Redesigning a nanobody against Pseudomonas thioredoxin 1

The target is thioredoxin 1 from Pseudomonas, possibly a single domain of it: MGVANTVIHDLNEYQRILKEHPLVIVLFTSPSCSACLGADKKFNAVAEKYAGRVKSLLLDPSQTPRIDEVDGTPTLLVYEKGDRVEILHGIGAPDEQQNLLECVFSDYAP

The starting binder is a nanobody, numbered sequentially along its chain, as is the target: EVQLVESGGGLVQAGGSLRLSCVASGITLSGLPLAWYRQPPGNERDWVATIRRTTLLYADSVKGRFTVSRDNAKNTLYLQMNSLEPEDTATYYCWDYNHDIWGQGTLVTVSS

Co-folded model of the target and the binder:
Amino acid sequence: MGVANTVIHDLNEYQRILKEHPLVIVLFTSPSCSACLGADKKFNAVAEKYAGRVKSLLLDPSQTPRIDEVDGTPTLLVYEKGDRVEILHGIGAPDEQQNLLECVFSDYAP
Amino acid sequence: EVQLVESGGGLVQAGGSLRLSCVASGITLSGLPLAWYRQPPGNERDWVATIRRTTLLYADSVKGRFTVSRDNAKNTLYLQMNSLEPEDTATYYCWDYNHDIWGQGTLVTVSS
């Protein structure tokens, strides 16, 4: 399963996932976030193409322990070998999001 | 202190061209995902263009007329606007996805 719509209650579990996978991409969204409308479907669609190469997580910050620099939604984080290598404070306007997400995934997992 | 400063706006007749600049200080723009947005009078900000790494993305309304580019030596993001239409009238902003920072904007007025 390339994308998990998962609840992670424990920061140690979050860190364990980062250690277990060479490449992890996380999108934080929330049901109350108007800018997130449709972002979960777009993220899931793109992430499915990279199943097995990218560990993809779709998380709600209200259901997740506090992660540094996640101050709003949507927020995208990229981790390589447990290190955060990119943060996006927003994944763009609705008509931009699909293409931007595809560029992010393809850049790390060509 | 990180700052983005837009310039190059002005009054231009329909069909004309302008080049906007966004100069950064306190950060190096090379490799950063950056965007241009615009806010027409009395309206919300609309996405115009994004540059990320080697990828260029454009809103349909400007595709073919506008070109986003970056000059790393000058730490500057550009927006070349050609075949301007009155509907392009707006305050144009540059935005840095990584640092969540906006510039102050530069006004473009396109007269018929």

All the structures and binding effects here are computed predictions, not measurements.

If the binder is given the mutation Asp100 to Gly, it will likely bind the target far better. Asp100, in CDR3, rests against the target's His89, which glycine hardly reaches. Nearby, the binder's Tyr97 gains a further backbone hydrogen bond to His89 and settles against the target's Gly90 and Gly92. Glycine has no side chain and allows unusual backbone angles, so it may let CDR3 fit the target more closely. This mutant becomes the incumbent, the best design so far and the base for further mutations.

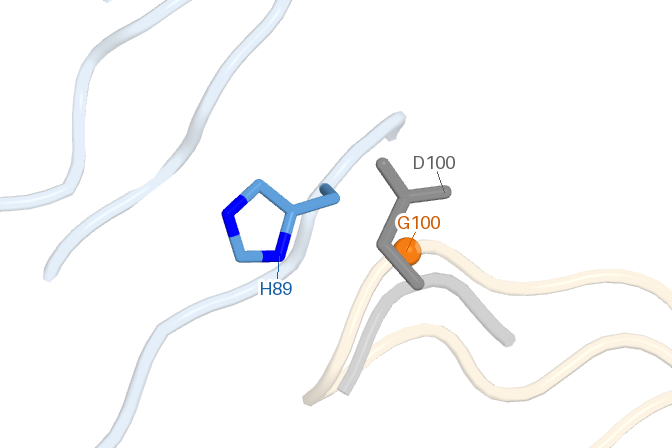
Asp100 to Gly beside the target's His89, with the old side chain in gray, the new one in orange and target residues in blue. These views use one predicted model apiece and draw its polar contacts as dashes; some don't hold up in repeat predictions, and the text doesn't count them.

With Leu57 to Ser and Tyr97 to Met applied together, binding is presumably much reduced. In CDR2, Leu57 lies against the target's Asn99 and Leu100, whereas serine only hydrogen bonds to Asn99. Met97 keeps the backbone pairing with the target's His89 and the contact with Leu100, but lacks tyrosine's hydrogen bond to Glu96, its further bond to His89 and its packing against Leu88, Gly90 and Gly92. The binder's Trp47 also leaves the target's Asp95, and its Arg53 loses a salt bridge to Asp107. Either mutation could be responsible, and neither is kept.

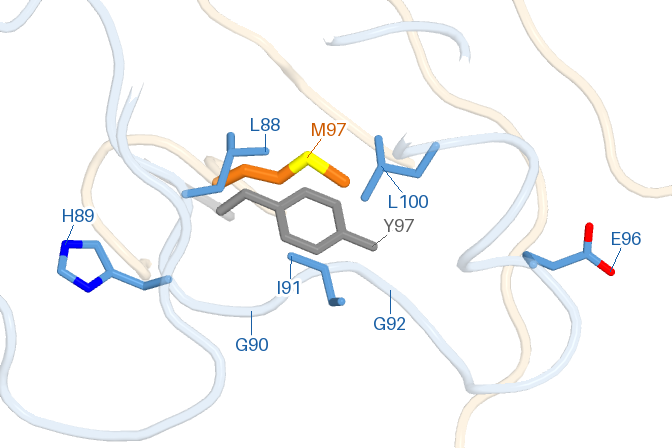
Tyr97 to Met, with the target's Leu88 through Gly92, Glu96 and Leu100.

With Leu57 to Lys, the predicted affinity for the target falls sharply. Lysine still meets the target's Asn99 but no longer reaches Leu100. Leucine against leucine shields greasy surface from water, and a flexible, charged side chain is probably a poor substitute on this part of the target's helix. The incumbent stands.

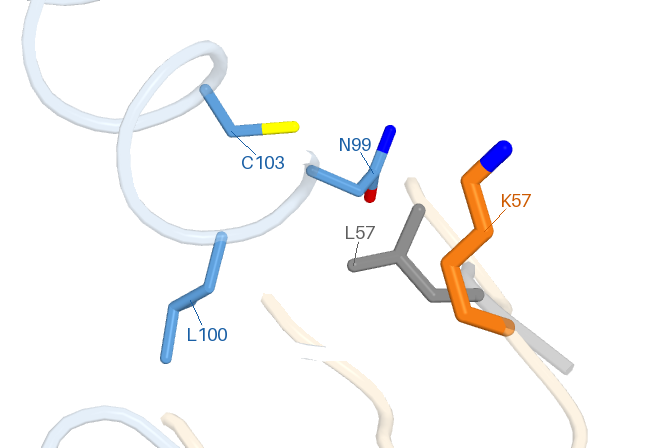
Leu57 to Lys, with the target's Asn99, Leu100 and Cys103.

The expected outcome of Leu57 to Glu is a loss of binding. Glutamate also holds on to the target's Asn99 and lets go of Leu100, and the binder's Tyr97 loses its extra hydrogen bond to His89. Since either charge does worse than leucine, the missing hydrophobic contact looks like the shared problem. Leu57 stays.

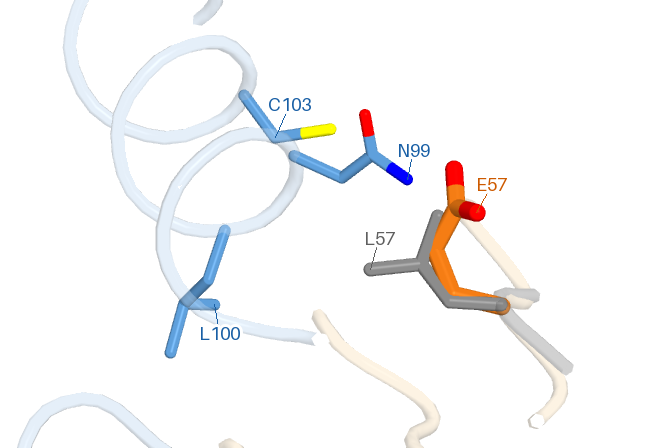
Leu57 to Glu, with the target's Asn99, Leu100 and Cys103.

If the binder carries Leu57 to Gln, it will likely bind the target worse. Glutamine is close to glutamate in shape but neutral, and it too touches the target's Asn99 without Leu100. Removing the charge is apparently not enough, and the mutation is dropped.

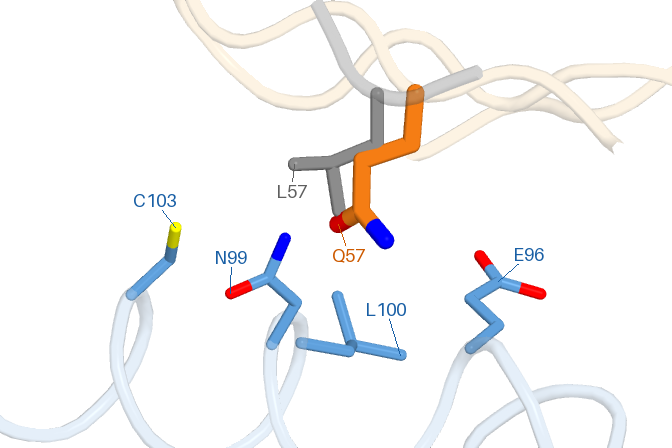
Leu57 to Gln, with the target's Glu96, Asn99, Leu100 and Cys103.

With Leu57 to Ile applied, binding is presumably maintained. Isoleucine has leucine's size and hydrophobic character, and it lies against both Asn99 and Leu100 of the target. The different branching seems tolerable while that contact survives. With no clear gain, the incumbent keeps leucine.

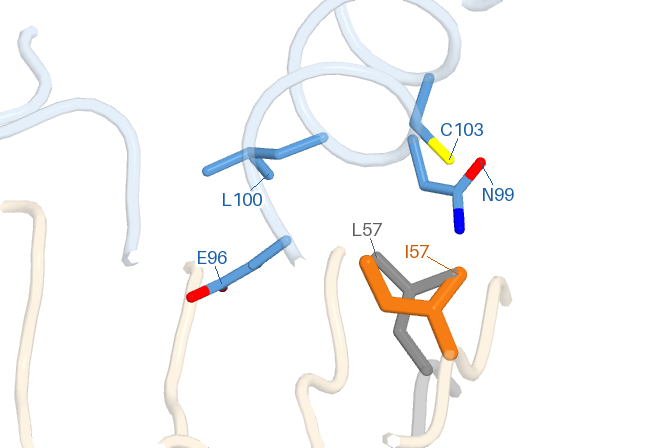
Leu57 to Ile, with the target's Glu96, Asn99, Leu100 and Cys103.

With Leu57 to Val, the modelled affinity falls. Valine is hydrophobic but a carbon smaller, and it reaches the target's Asn99 while missing Leu100. The binder's Tyr97 also gives up its extra hydrogen bond to His89. Position 57 appears to need reach as well as a nonpolar surface, and valine is set aside.

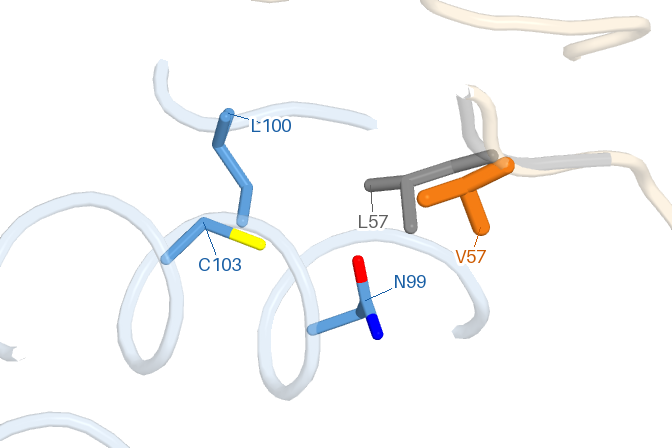
Leu57 to Val, with the target's Asn99, Leu100 and Cys103.

The predicted outcome of Arg52 to Ile is weaker binding. Arg52, in CDR2, forms salt bridges with the target's Glu86 and Asp107 and leans on Val104, linking a strand to a helix. Isoleucine trades all this for a contact with Cys103. The binder's Asn98 gains a hydrogen bond to the backbone of the target's Ile87, but Tyr97 loses Leu88 and its extra bond to His89. A long, positive side chain seems better suited to the space between these acidic residues, and Arg52 is retained.

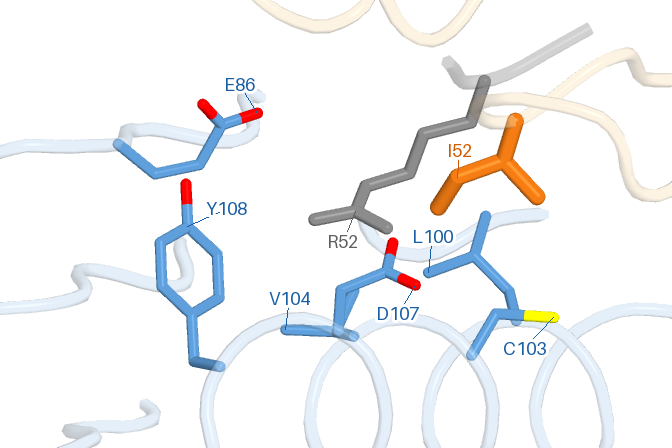
Arg52 to Ile, with the target's Glu86, Cys103, Val104, Asp107 and their neighbors.

If the incumbent is given Gly100 to Tyr, it will likely bind far worse. Tyrosine restores the packing against the target's His89 that glycine all but lacks, while the binder's Tyr97 loses its extra hydrogen bond to His89 and its contact with Gly92. Both aspartate and tyrosine press on His89 from this position, and both do much worse than glycine. That suggests a side chain here hinders the fit of CDR3, even though it adds a contact of its own. Gly100 stays.

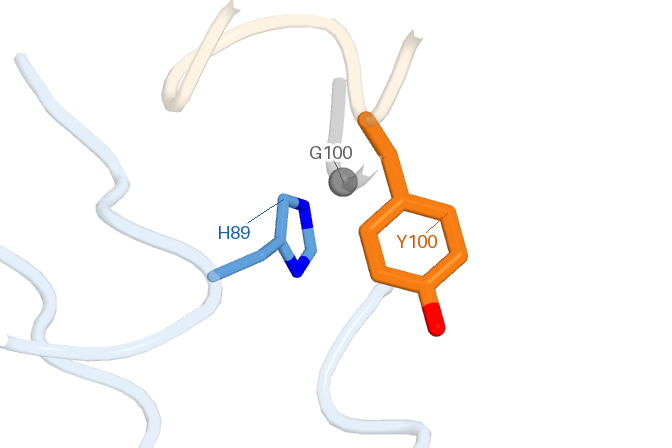
Gly100 to Tyr beside the target's His89.

With Tyr97 to Lys applied, binding is presumably greatly reduced. Tyrosine fits against the target's Leu88, Gly90, Gly92 and Leu100 and hydrogen bonds to His89 and Glu96. The lysine mutant yields no reliable model of the complex, so its contacts cannot be read. Plausibly, a flexible, charged chain cannot replace a flat ring that covers nonpolar surface and also offers a hydroxyl. The incumbent is unchanged.

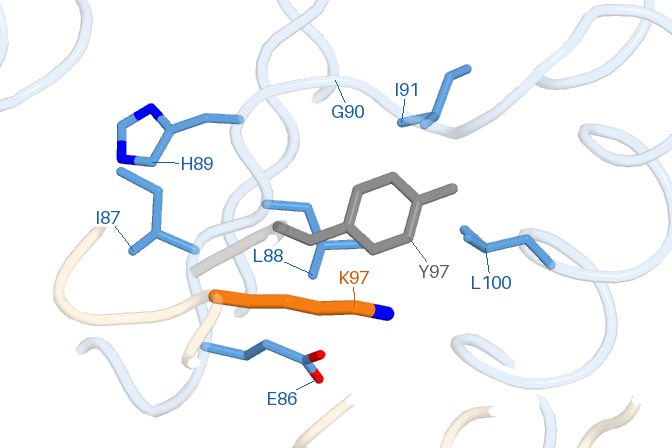
Tyr97 to Lys, with the target's Glu86 through Ile91 and Leu100.

With Leu57 to Tyr, the computed affinity stays about where it was. The ring covers the target's Asn99 and Leu100 and extends to Cys103. Elsewhere, the binder's Asn98 gains hydrogen bonds to the target's Glu86 and the backbone of Ile87, while its Pro33 and Tyr97 come off Leu88 and its Arg53 loses a hydrogen bond to Tyr108. These shifts may roughly cancel. Like isoleucine, tyrosine preserves the contact with Leu100 and matches leucine without displacing it.

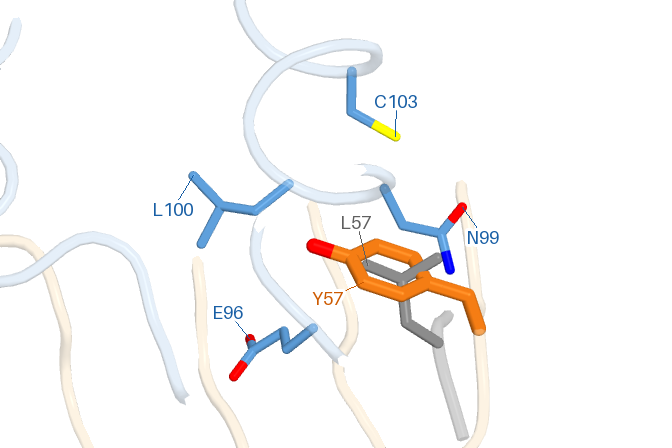
Leu57 to Tyr, with the target's Glu96, Asn99, Leu100 and Cys103.

The expected outcome of His99 to Tyr is no real change in binding. This CDR3 position only grazes the target's His89 with either ring, so it probably contributes little directly. The incumbent keeps its histidine.

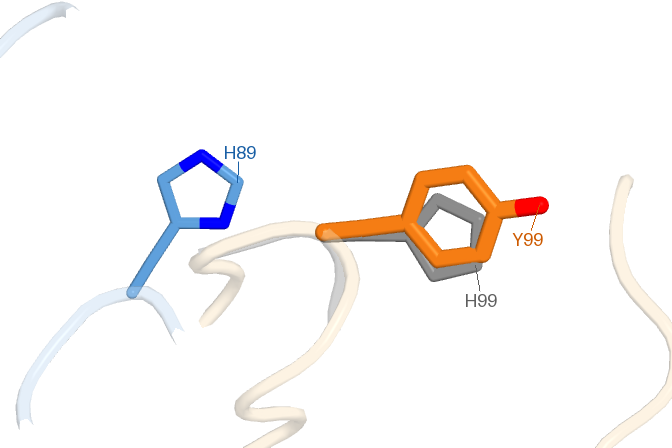
His99 to Tyr near the target's His89.

If the binder is given both Arg52 to Phe and Leu57 to His, it will likely bind far worse. Phe52 lies against the target's Glu86, Cys103, Val104 and Asp107 but cannot form arginine's salt bridges. His57 touches Asn99 and Cys103 and misses Leu100. The binder's Asn98 gains hydrogen bonds to the target's Glu86 and Ile87 backbone, while Tyr97 loses Gly92 and its extra bond to His89. The blame cannot be divided, though each mutation removes an interaction that the single mutants suggest is valuable. Both are discarded.

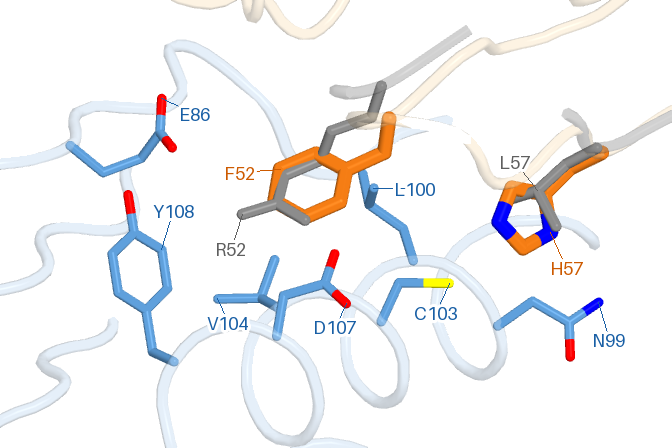
Arg52 to Phe and Leu57 to His, with the target's Glu86, Asn99, Leu100, Cys103, Val104, Asp107 and Tyr108.

With Thr54 to Glu and Thr55 to His applied together in CDR2, binding is presumably enhanced. His55 keeps threonine's contact with the target's Cys103 and adds a hydrogen bond to Asp107. Position 54 makes no lasting contact before or after, although glutamate brings a negative charge near Asp107. The histidine's new bond is a plausible source of the gain, but neither mutation is tested alone. The binder's Tyr97 loses its extra hydrogen bond to His89, so that bond is evidently dispensable. This mutant is the new incumbent, with both mutations carried forward.

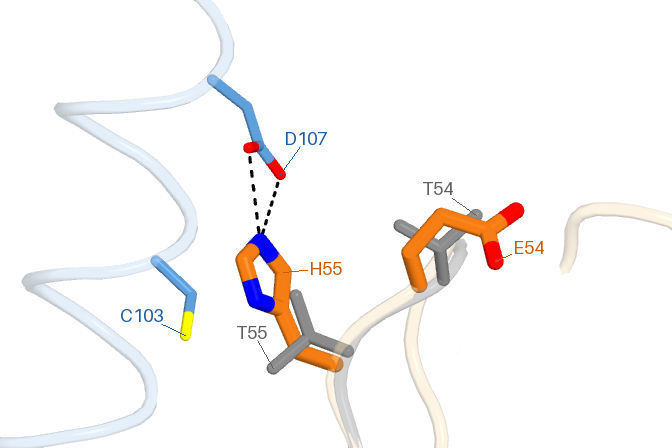
Thr54 to Glu and Thr55 to His, with the target's Cys103 and Asp107.

With Pro33 to Thr, the predicted affinity rises. Proline, in CDR1, sits against the target's Leu88, whereas threonine only brushes Glu86, Leu88 and Leu100. The binder's Asn98 gains hydrogen bonds to the target's Glu86 and Ile87 backbone, while its Tyr37 loses one to the backbone of Ala93 and its Arg53 loses one to Tyr108. Removing proline's rigid ring may let the loops settle differently. Still, the same Asn98 bonds appear in mutants that do not improve, so the contacts do not fully explain this result. The Thr33 mutant takes over as incumbent.

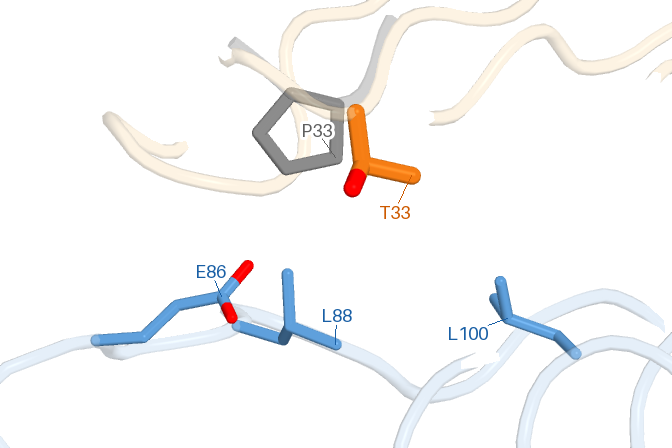
Pro33 to Thr, with the target's Glu86, Leu88 and Leu100.

The computed outcome of Glu54 to Arg together with Ala59 to Asp is essentially unchanged binding. Arg54 removes the negative charge near the target's Asp107 but finds no stable partner. Ala59 only skims the target's Asp95, and aspartate there sets up a new pairing of like charges. One repulsion may have been traded for another, or neither position may matter much. The incumbent stands.

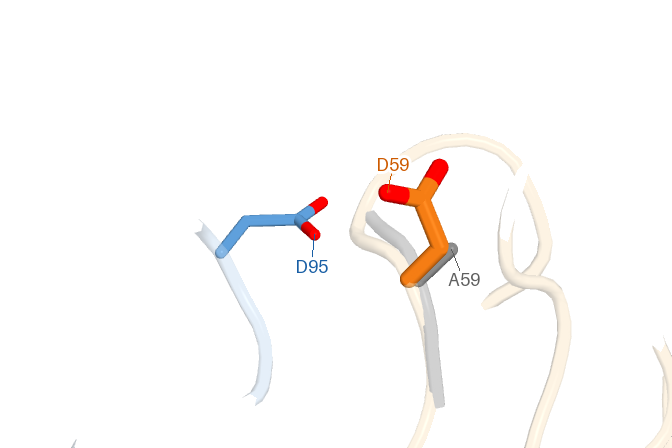
Ala59 to Asp near the target's Asp95.

The best design overall carries Pro33 to Thr, Thr54 to Glu, Thr55 to His and Asp100 to Gly. It has a confidently modelled interface and is predicted to bind far better than the starting nanobody.

Its sequence is: EVQLVESGGGLVQAGGSLRLSCVASGITLSGLTLAWYRQPPGNERDWVATIRREHLLYADSVKGRFTVSRDNAKNTLYLQMNSLEPEDTATYYCWDYNHGIWGQGTLVTVSS

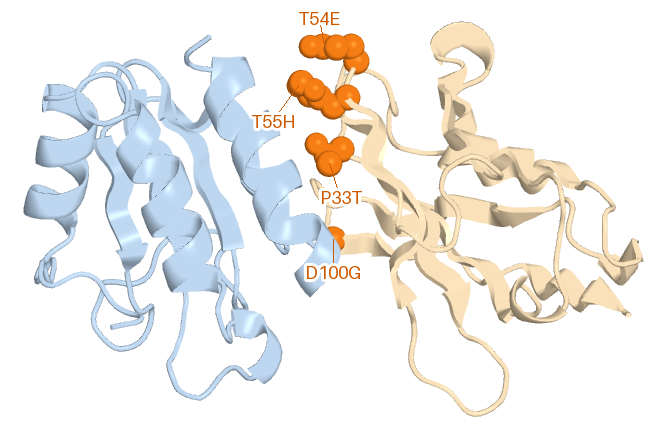
The final complex, with the target in pale blue, the binder in pale orange and the side chains that differ from the start as orange spheres.

Against this target, the predictions favor a CDR3 that lies close along His89 and the loop after it. That means tyrosine at binder position 97, covering the target's Gly90, Gly92 and Leu100 and hydrogen bonding to Glu96, and glycine at binder position 100. The binder's Trp95 and Asn98 also hold His89, and its Trp47 and Thr50 hydrogen bond to Glu96, though none of these is tested by mutation.

In CDR2, the predictions favor arginine at position 52 to bridge the target's Glu86 and Asp107, with Arg53 and His55 also engaging Asp107. His55 is supported only in combination with Glu54. Binder position 57 needs a largely hydrophobic side chain that reaches the target's Leu100, and leucine, isoleucine and tyrosine serve about equally. In CDR1, threonine is preferred to proline at position 33. The changes to avoid, on these predictions, are short, charged or strongly polar residues at binder position 57, an uncharged replacement for Arg52, the loss of Tyr97's ring, and a side chain at position 100 that crowds the target's His89.